A glutamate near the end of a helix stands out at this site on a LysR family transcriptional regulator from Hyphomicrobiales, offering a negative charge beside a largely hydrophobic patch. The binder is an antibody Fv, with residues numbered sequentially along each chain. All structures and binding effects described here are computed, and none has been measured.

Target sequence: MDAEALNTFLTVYRQRGFSNAARVLNRTQPAISHRISLLEQELGIPLFERMSTGIALSQAGRVLLPYP

Starting design: VH: QVQLVQSGGGLVKPGGSLRLSCAASGFTLSDYYMSWIRQAPGKGLEWVSDIRLNSDYAEYADFVKGRLTISRDNVKNSMYLHMNSLRVEDTAVYYCARRGLGFAVWGQGTLVTVSA VL: EIVMTQSPGTLSLSPGETATLSCRASQMVRIILIAWYQQRRGQAPRLLIYGASRRATDTPDRFRGSGSGTDFILTISRLEPEDFAVYYCQYARAGSPTFGQGTKLEIK

Co-folded model of the target and the binder:
């Protein structure tokens, strides 16, 4: 996993959504979603949980999240 | 309680076929990558196959391609390993396992013996 | 292909001692994908450690994982009789997960 993939993940989490992350990173939302999907395929586990509102981290997402 | 219960092993001759079953309880099997992992007598663990969550997409170790097929039945909350053209070297205990970061949930194992 | 090599093959110790088990990857690997398993005779493997250092559910705190890059360590402090088993490390990449060959921890 390279630094760009990790930064994309962190930006989706910090910006609370794929659309917001796309805006901050100057990418399209499909490009952001594709990068996250490739990372999830490598890990074999989702990074985010389905929520009615907002973004929640999965087990893998919590482990991948840097400590301070 | 989260559990995987296996069935379907046994003794077969070379060239024979078997279907191994793995039934899940306490969780929805299609929400997870699921795997088959085998262990020949006195040997280590060897990955066999994955099936992706919410998909029929599967991957296989090179040593089993063309002979083994993984499948999932969402109604029965079960997955299967369809084994064909079995060889003596396929003799092993076969485990199903639920993937997370690592495999936290394992079935009890099913012995497959391939012998003339 | 990433090869996981464990050492030693067999480790003979007494209860109360500390075991140090090593696992080396053939190239740099992602720490989040490093796992350790215990297998007692006649049983399915049990996940002990994931993400190189995170204890799985019900893993006693005497089990500690560490390492980075290519070198990973499982340390088992104050060995209990039930800890004498075979231990496997794993690089848990989807589609191509690789297990080490195992370290047998046996009672001296």
């Amino acid at each position: 996993m390279d630094a760009e993939a990790l930064n994309t993940f962190l930006t989706v989490y910090r910006q609370r959504g794929f659309s917001n992350a796309a805006r901050v990173l100057n990418r399209t939302q499909p490009a952001i979603s594709h990068r996250i999907s490739l990372l999830e395929q490598e890990l074999g586990i989702p990074l985010f949980e389905r929520m009615s509102t907002g973004i929640a981290l999965s087990q893998a997402g919590r482990v991948l999240l840097p400590y301070p | 309680q989260v559990q995987l219960v296996q069935s379907g092993g046994g003794l077969v001759k070379p060239g024979g076929s078997l279907r191994l079953s793995c039934a899940a309880s306490g969780f929805t099997l299609s929400d997870y990558y699921m795997s088959w992992i085998r262990q020949a007598p006195g040997k280590g663990l060897e990955w066999v196959s994955d099936i992706r969550l919410n998909s029929d997409y599967a991957e296989y170790a090179d040593f089993v391609k063309g002979r083994l097929t993984i499948s999932r039945d969402n109604v029965k909350n079960s997955m299967y390993l369809h084994m064909n053209s079995l060889r003596v070297e396929d003799t092993a205990v076969y485990y199903c396992a639920r993937r997370g970061l690592g495999f936290a949930v394992w079935g009890q194992g099913t012995l497959v013996t391939v012998s003339a | 292909e990433i090869v996981m090599t464990q050492s030693p093959g067999t480790l003979s110790l007494s209860p109360g001692e500390t075991a140090t088990l090593s696992c080396r990857a053939s190239q740099m690997v992602r720490i989040i994908l490093i796992a350790w398993y215990q297998q007692r005779r006649g049983q399915a493997p049990r996940l002990l450690i994931y993400g190189a250092s995170r204890r799985a559910t019900d893993t006693p705190d005497r089990f500690r994982g560490s390492g980075s890059g290519t070198d990973f360590i499982l340390t088992i402090s104050r060995l209990e009789p039930e800890d004498f088993a075979v231990y496997y490390c794993q690089y848990a990449r989807a589609g191509s997960p690789t297990f080490g060959q195992g370290t047998k921890l046996e009672i001296k």

In the starting model, that glutamate, target E42, meets light-chain R30, R93 and A94. Heavy-chain Y33, R52, L53 and R99 cover the target stretch from Q41 to P46. Heavy-chain L101 and light-chain I32, L33 and R54 lie against the patch around target L43, A60, V63 and L64. Each design is made from, and compared with, the best one so far, called the parent.

Design 1 combines heavy-chain L101Q with light-chain G51F, and computed binding goes down. In the parent, L101 in CDR-H3 rests on target Q59, A60 and V63, while G51 in CDR-L2 has no stable contact. The variant cannot be placed reliably. A polar amide may suit this nonpolar surface poorly, or the new ring may crowd its surroundings.

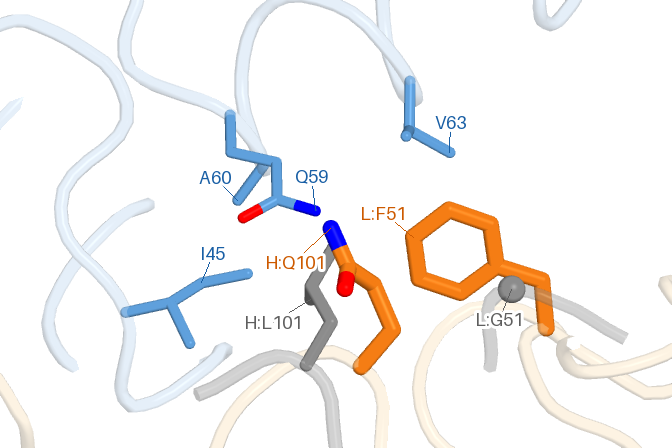
Heavy-chain L101Q and light-chain G51F are shown near target I45, Q59, A60 and V63, with old side chains in gray, new ones in orange and target residues in blue. Each close-up shows one of several predicted models, with close polar atoms joined by dashes; only those that persist from model to model count as bonds in the text.

Design 2 carries heavy-chain G100K and light-chain L33P. Computed binding goes down sharply. G100 only grazes target L43 and I45, whereas L33 in CDR-L1 sits against L43. No dependable bound structure emerges, but placing a charge by hydrophobic residues and constraining the backbone with proline are both plausible costs.

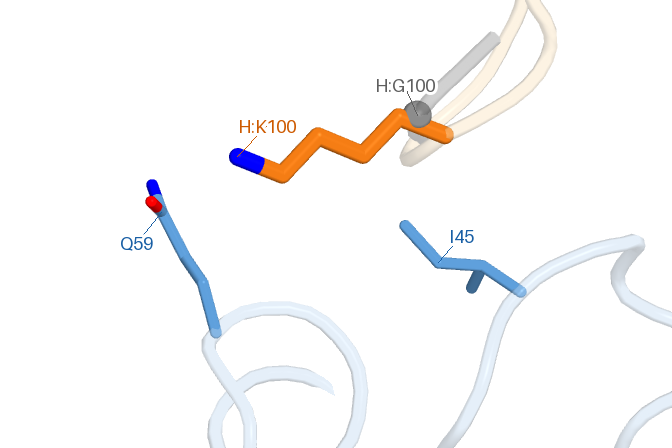
Heavy-chain G100K is shown with target I45 and Q59.

With heavy-chain D31N and Y33R, both in CDR-H1, computed binding for design 3 goes far down. D31 has no steady partner, but the Y33 ring covers target G44. A glycine leaves backbone exposed for a flat ring to lie on, and a flexible, charged arginine may be a poor substitute. The variant's own placement is uncertain.

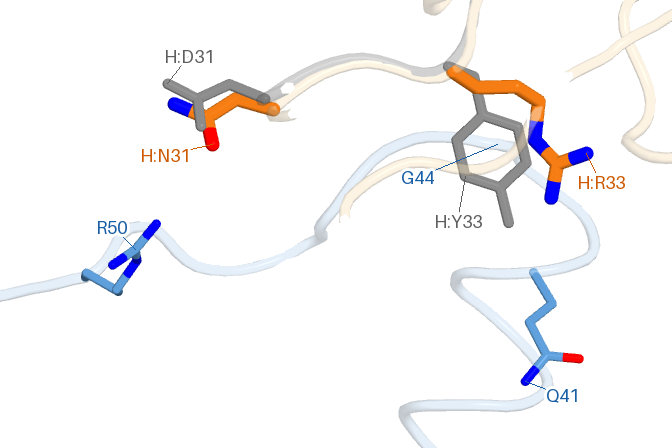
Heavy-chain Y33R and D31N are laid onto the parent's pose near target Q41, G44 and R50.

Design 4 pairs heavy-chain L101F with light-chain R30V, and computed binding again goes down steeply. The parent's R30 forms a salt bridge with target E42 and a hydrogen bond to the M1 backbone, neither of which a valine side chain can supply. Phenylalanine meanwhile adds bulk where L101 meets target A60 and V63. With no trustworthy model of the complex, the two effects cannot be separated.

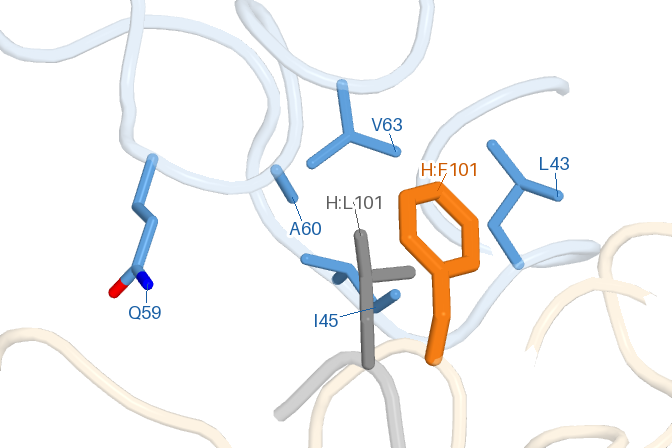
Heavy-chain L101F is shown with target L43, I45, Q59, A60 and V63.

Heavy-chain N54D and light-chain A94L make design 5, whose computed binding goes down by a wide margin. N54 only brushes target R50, and A94 in CDR-L3 shares a backbone-to-backbone hydrogen bond with target E42. So close an approach may leave little room for leucine, although the binding geometry is unresolved and the aspartate could also contribute.

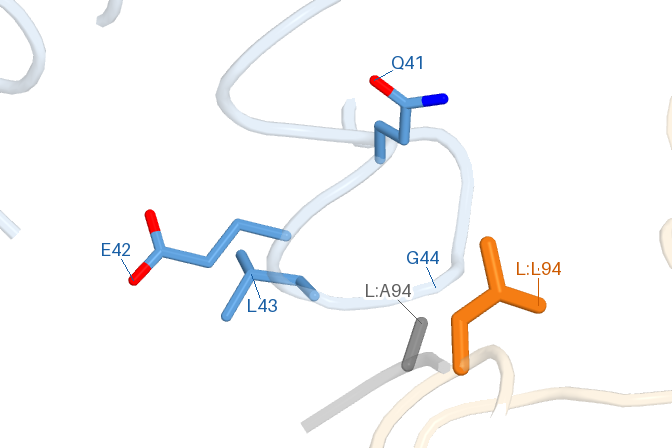
Light-chain A94L is shown with target Q41, E42, L43 and G44.

In design 6, heavy-chain R52L and light-chain R30I send computed binding down. R52 in CDR-H2 hydrogen-bonds to target Q41, and R30 engages target M1 and E42. Both replacements lack polar side-chain groups, which may explain the loss, but the variant yields no reliable arrangement to inspect.

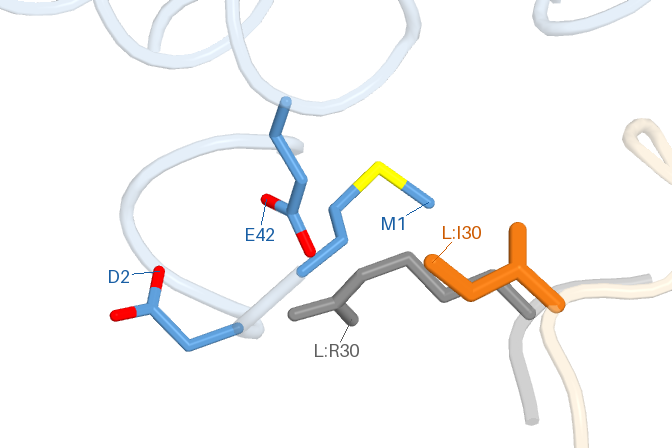
Light-chain R30I is shown with target M1, D2 and E42.

Design 7 introduces heavy-chain G100W and light-chain R30L, leaving computed binding about level. Tryptophan reaches target Q59 and A60, and heavy-chain L101 gains contact with target I45. L30 still touches target M1 and E42 but lacks the arginine's polar bonds, and heavy-chain R52 loses its hydrogen bond to target Q41. New packing may offset these losses. The starting design remains the parent.

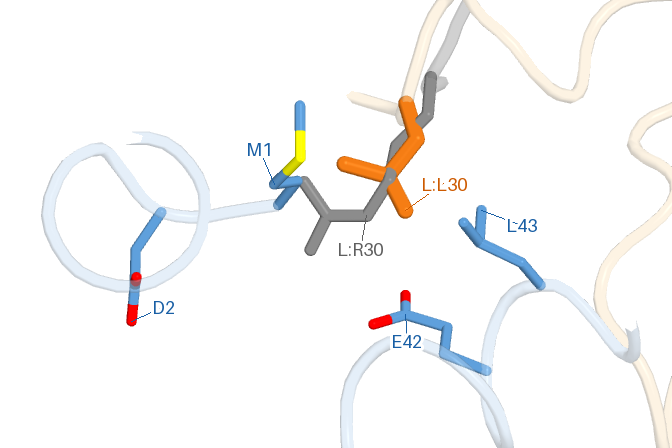
Light-chain R30L is shown with target M1, D2, E42 and L43.

For design 8, light-chain I31G and L33F, computed binding goes up. Position 31 has no stable contact before or after, while F33 extends the leucine's contact with target L43 to M1 and E42. Light-chain I32 now reaches target L43, light-chain R93 gains a salt bridge with target E42, and heavy-chain L101 meets target I45. Heavy-chain R99 and light-chain R30 lose their hydrogen bonds to the target backbone, and R30 no longer lies against E42. The broader ring and a more flexible loop may together improve the fit. Both mutations are carried forward.

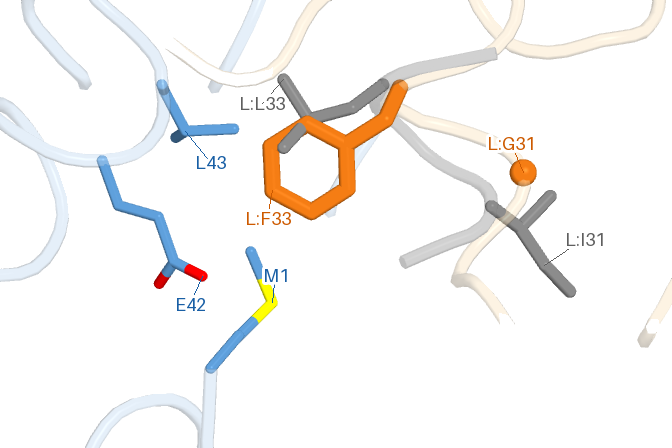
Light-chain L33F and I31G are shown with target M1, E42 and L43.

Design 9 adds heavy-chain L101F and light-chain V29I to this parent, and computed binding goes down markedly. L101 contacts target I45, Q59, A60 and V63, whereas V29 has no steady target contact. The variant has no well-defined position on the target. Since both designs with F101 so far fare badly, the ring may fit poorly in the loop as it stands.

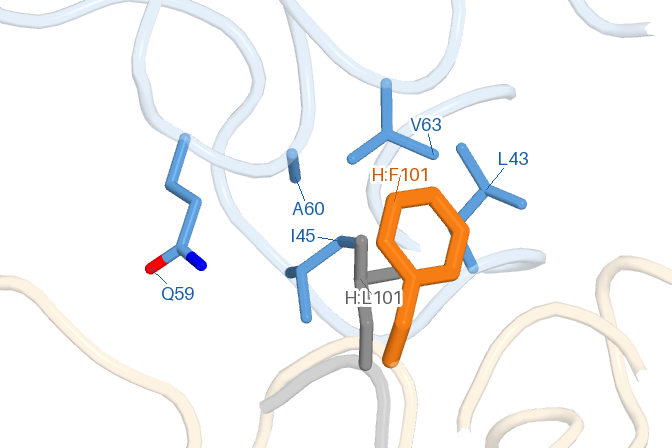
Heavy-chain L101F is shown against target L43, I45, Q59, A60 and V63.

Design 10 joins heavy-chain G100W and L101F. Computed binding goes up substantially. Where glycine made only glancing contact, W100 lies on target I45, Q59 and A60. F101 keeps I45, A60 and V63 and trades Q59 for L43. Light-chain R54 gains a hydrogen bond to the target V63 backbone, while light-chain I32 and Y50 lose contact with target V63 and Q59, respectively. Neither mutation gave a gain with its earlier partners, which suggests that the adjacent rings work together to cover the hydrophobic patch. This design becomes the parent.

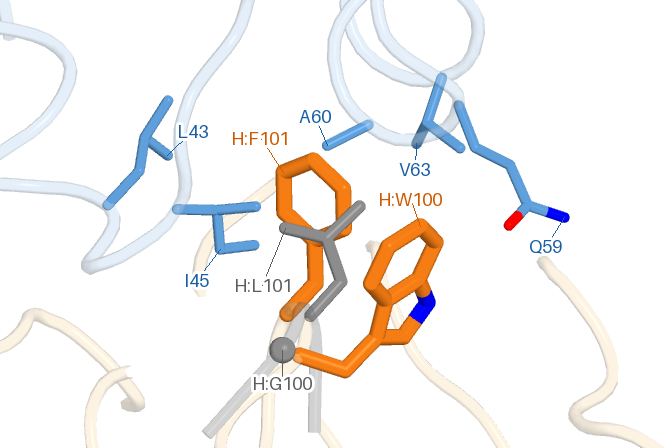
Heavy-chain L101F and G100W are shown with target L43, I45, Q59, A60 and V63.

Light-chain I32L and F33Y, in design 11, bring computed binding down. L32 keeps target L43 but loses L64. Y33 gains a hydrogen bond to target E42 but loses M1, and heavy-chain W100 shifts from target I45 to V63. The new polar bond apparently does not compensate for the lost hydrophobic contact.

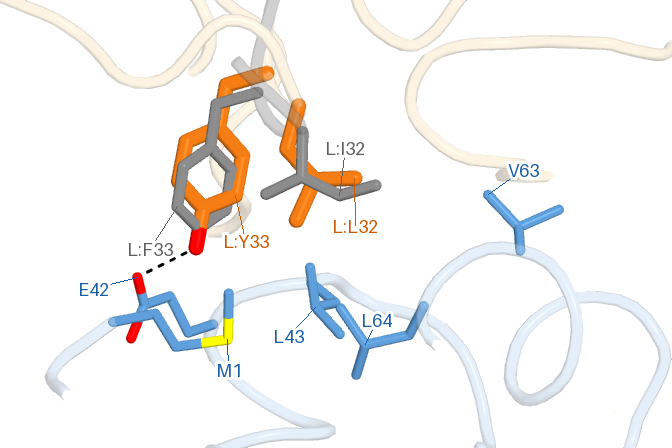
Light-chain F33Y and I32L are shown with target M1, E42, L43, V63 and L64.

Design 12 carries heavy-chain Y33F and light-chain R93L, and computed binding goes down heavily. The heavy-chain ring still covers target G44 without its hydroxyl. L93 still touches target E42 but cannot form the salt bridge, and heavy-chain W100 loses target I45. Leaving the glutamate without this charged partner is the likeliest cause, though neither mutation is tested alone.

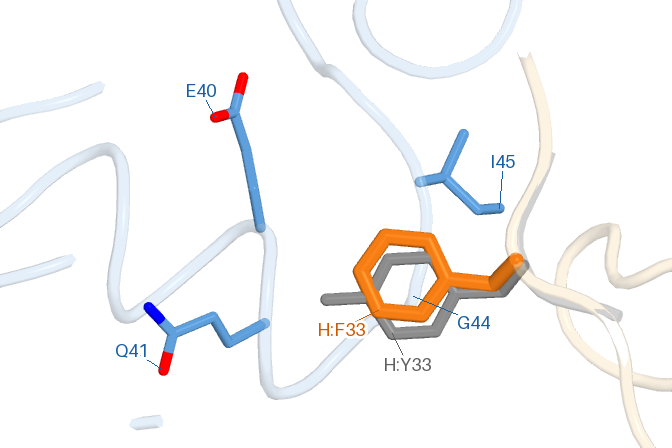
Heavy-chain Y33F is shown with target E40, Q41, G44 and I45.

When design 13 brings in heavy-chain R99S and light-chain R30W, computed binding goes far down. In the parent, R99 rests against target G44 and R30 against target M1. Serine may be too small to support CDR-H3, or tryptophan too bulky beside the target's N terminus, but the predicted complex is too uncertain to tell.

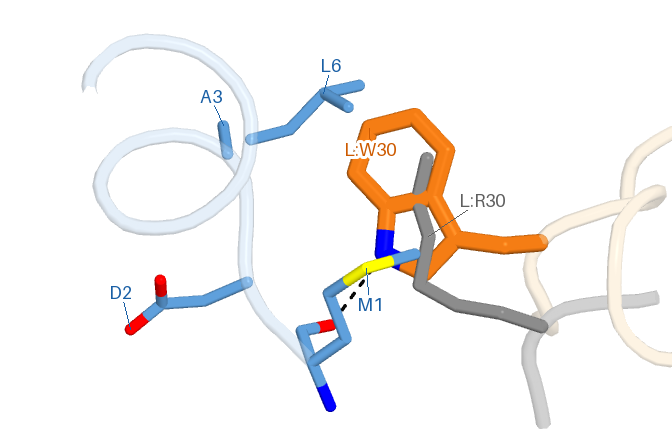
Light-chain R30W is shown with target M1, D2, A3 and L6.

Design 14, with light-chain F33L and R54K, leaves computed binding essentially unchanged. Leucine retains the ring's contacts with target M1, E42 and L43, although light-chain I32 loses L43. K54 stays against target V63 and Y67 without the arginine's hydrogen bonds to them. Neither the aromatic ring nor those bonds appear essential in this background. The parent is retained.

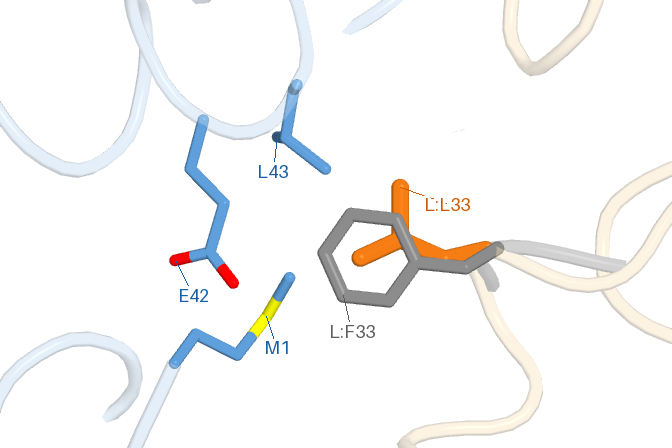
Light-chain F33L is shown with target M1, E42 and L43.

Design 15 combines heavy-chain R99H with light-chain V29I, and computed binding goes up. Histidine only skims target G44, where arginine made fuller contact, and position 29 still has no stable target partner. Heavy-chain W100 exchanges target I45 for V63. These contacts do not explain the gain, which may come from loop shape. Both mutations are kept.

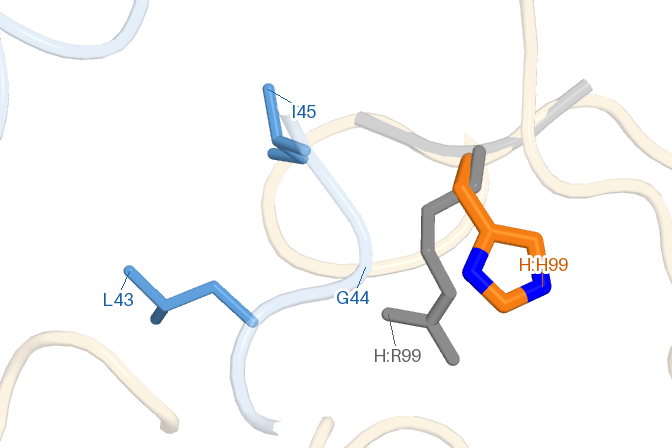
Heavy-chain R99H is shown with target L43, G44 and I45.

Heavy-chain Y57R and light-chain R54L give design 16, and computed binding goes down sharply. Y57 has no steady target contact, while R54 lies along target V63. The variant cannot be positioned with confidence. Given the earlier tolerance of lysine, position 54 may prefer a long, positively charged side chain, but the new heavy-chain arginine could equally be responsible.

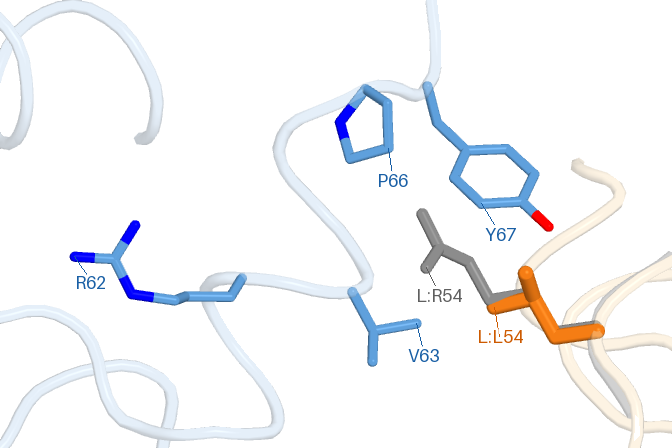
Light-chain R54L is laid onto the parent's pose near target R62, V63, P66 and Y67.

In design 17, heavy-chain D31N and light-chain P97S leave computed binding about the same. Neither position holds a stable target contact before or after, and the parent stays. This tolerance of D31N points to heavy-chain Y33R as the likelier cause of the loss in design 3.

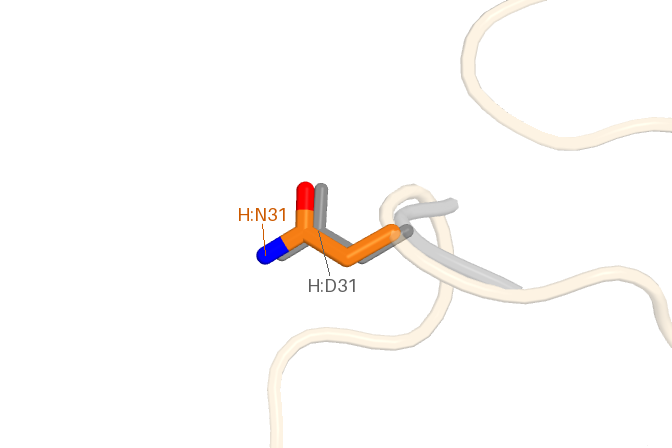
Heavy-chain D31N is shown, with no target residue close enough to be drawn.

Design 15 is the best overall, with computed binding far above that of the starting design and a confidently predicted interface. It carries heavy-chain R99H, G100W and L101F and light-chain V29I, I31G and L33F.

Final design: VH: QVQLVQSGGGLVKPGGSLRLSCAASGFTLSDYYMSWIRQAPGKGLEWVSDIRLNSDYAEYADFVKGRLTISRDNVKNSMYLHMNSLRVEDTAVYYCARHWFGFAVWGQGTLVTVSA VL: EIVMTQSPGTLSLSPGETATLSCRASQMIRGIFIAWYQQRRGQAPRLLIYGASRRATDTPDRFRGSGSGTDFILTISRLEPEDFAVYYCQYARAGSPTFGQGTKLEIK

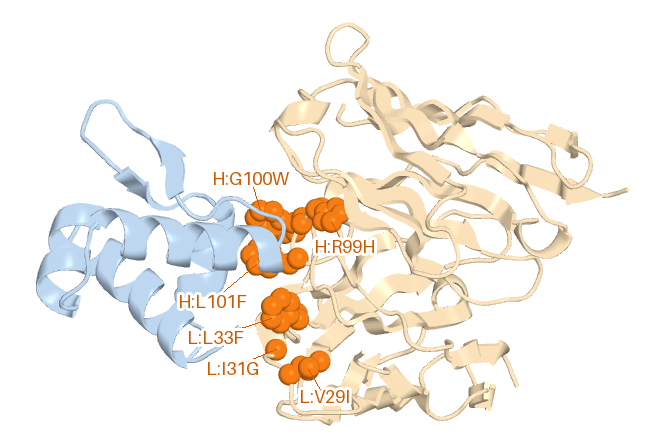
The final complex is shown with the target in pale blue, the binder in pale orange and the side chains that differ from the start as orange spheres.

The predictions favor a binder that covers the target's hydrophobic patch and gives E42 a charged partner. Heavy-chain W100 and F101 together span target L43, I45, Q59, A60 and V63. Light-chain I32 and a nonpolar residue at 33, phenylalanine or leucine, extend that coverage to target M1 and L64. Target E42 is best served by a salt bridge from light-chain R93 and a backbone hydrogen bond from the small light-chain A94. Around this core, the favored designs keep an aromatic heavy-chain Y33 over target G44, heavy-chain R52 bonded to target Q41, light-chain R30 beside target M1, and arginine or lysine at light-chain 54 against target V63.

Because every design changes two residues, the cautions are inferences. The predictions argue against polar or charged side chains at heavy-chain 100 and 101, against F101 without W100, against added bulk at light-chain 94, and against replacing the interface arginines with hydrophobic residues, particularly light-chain R93.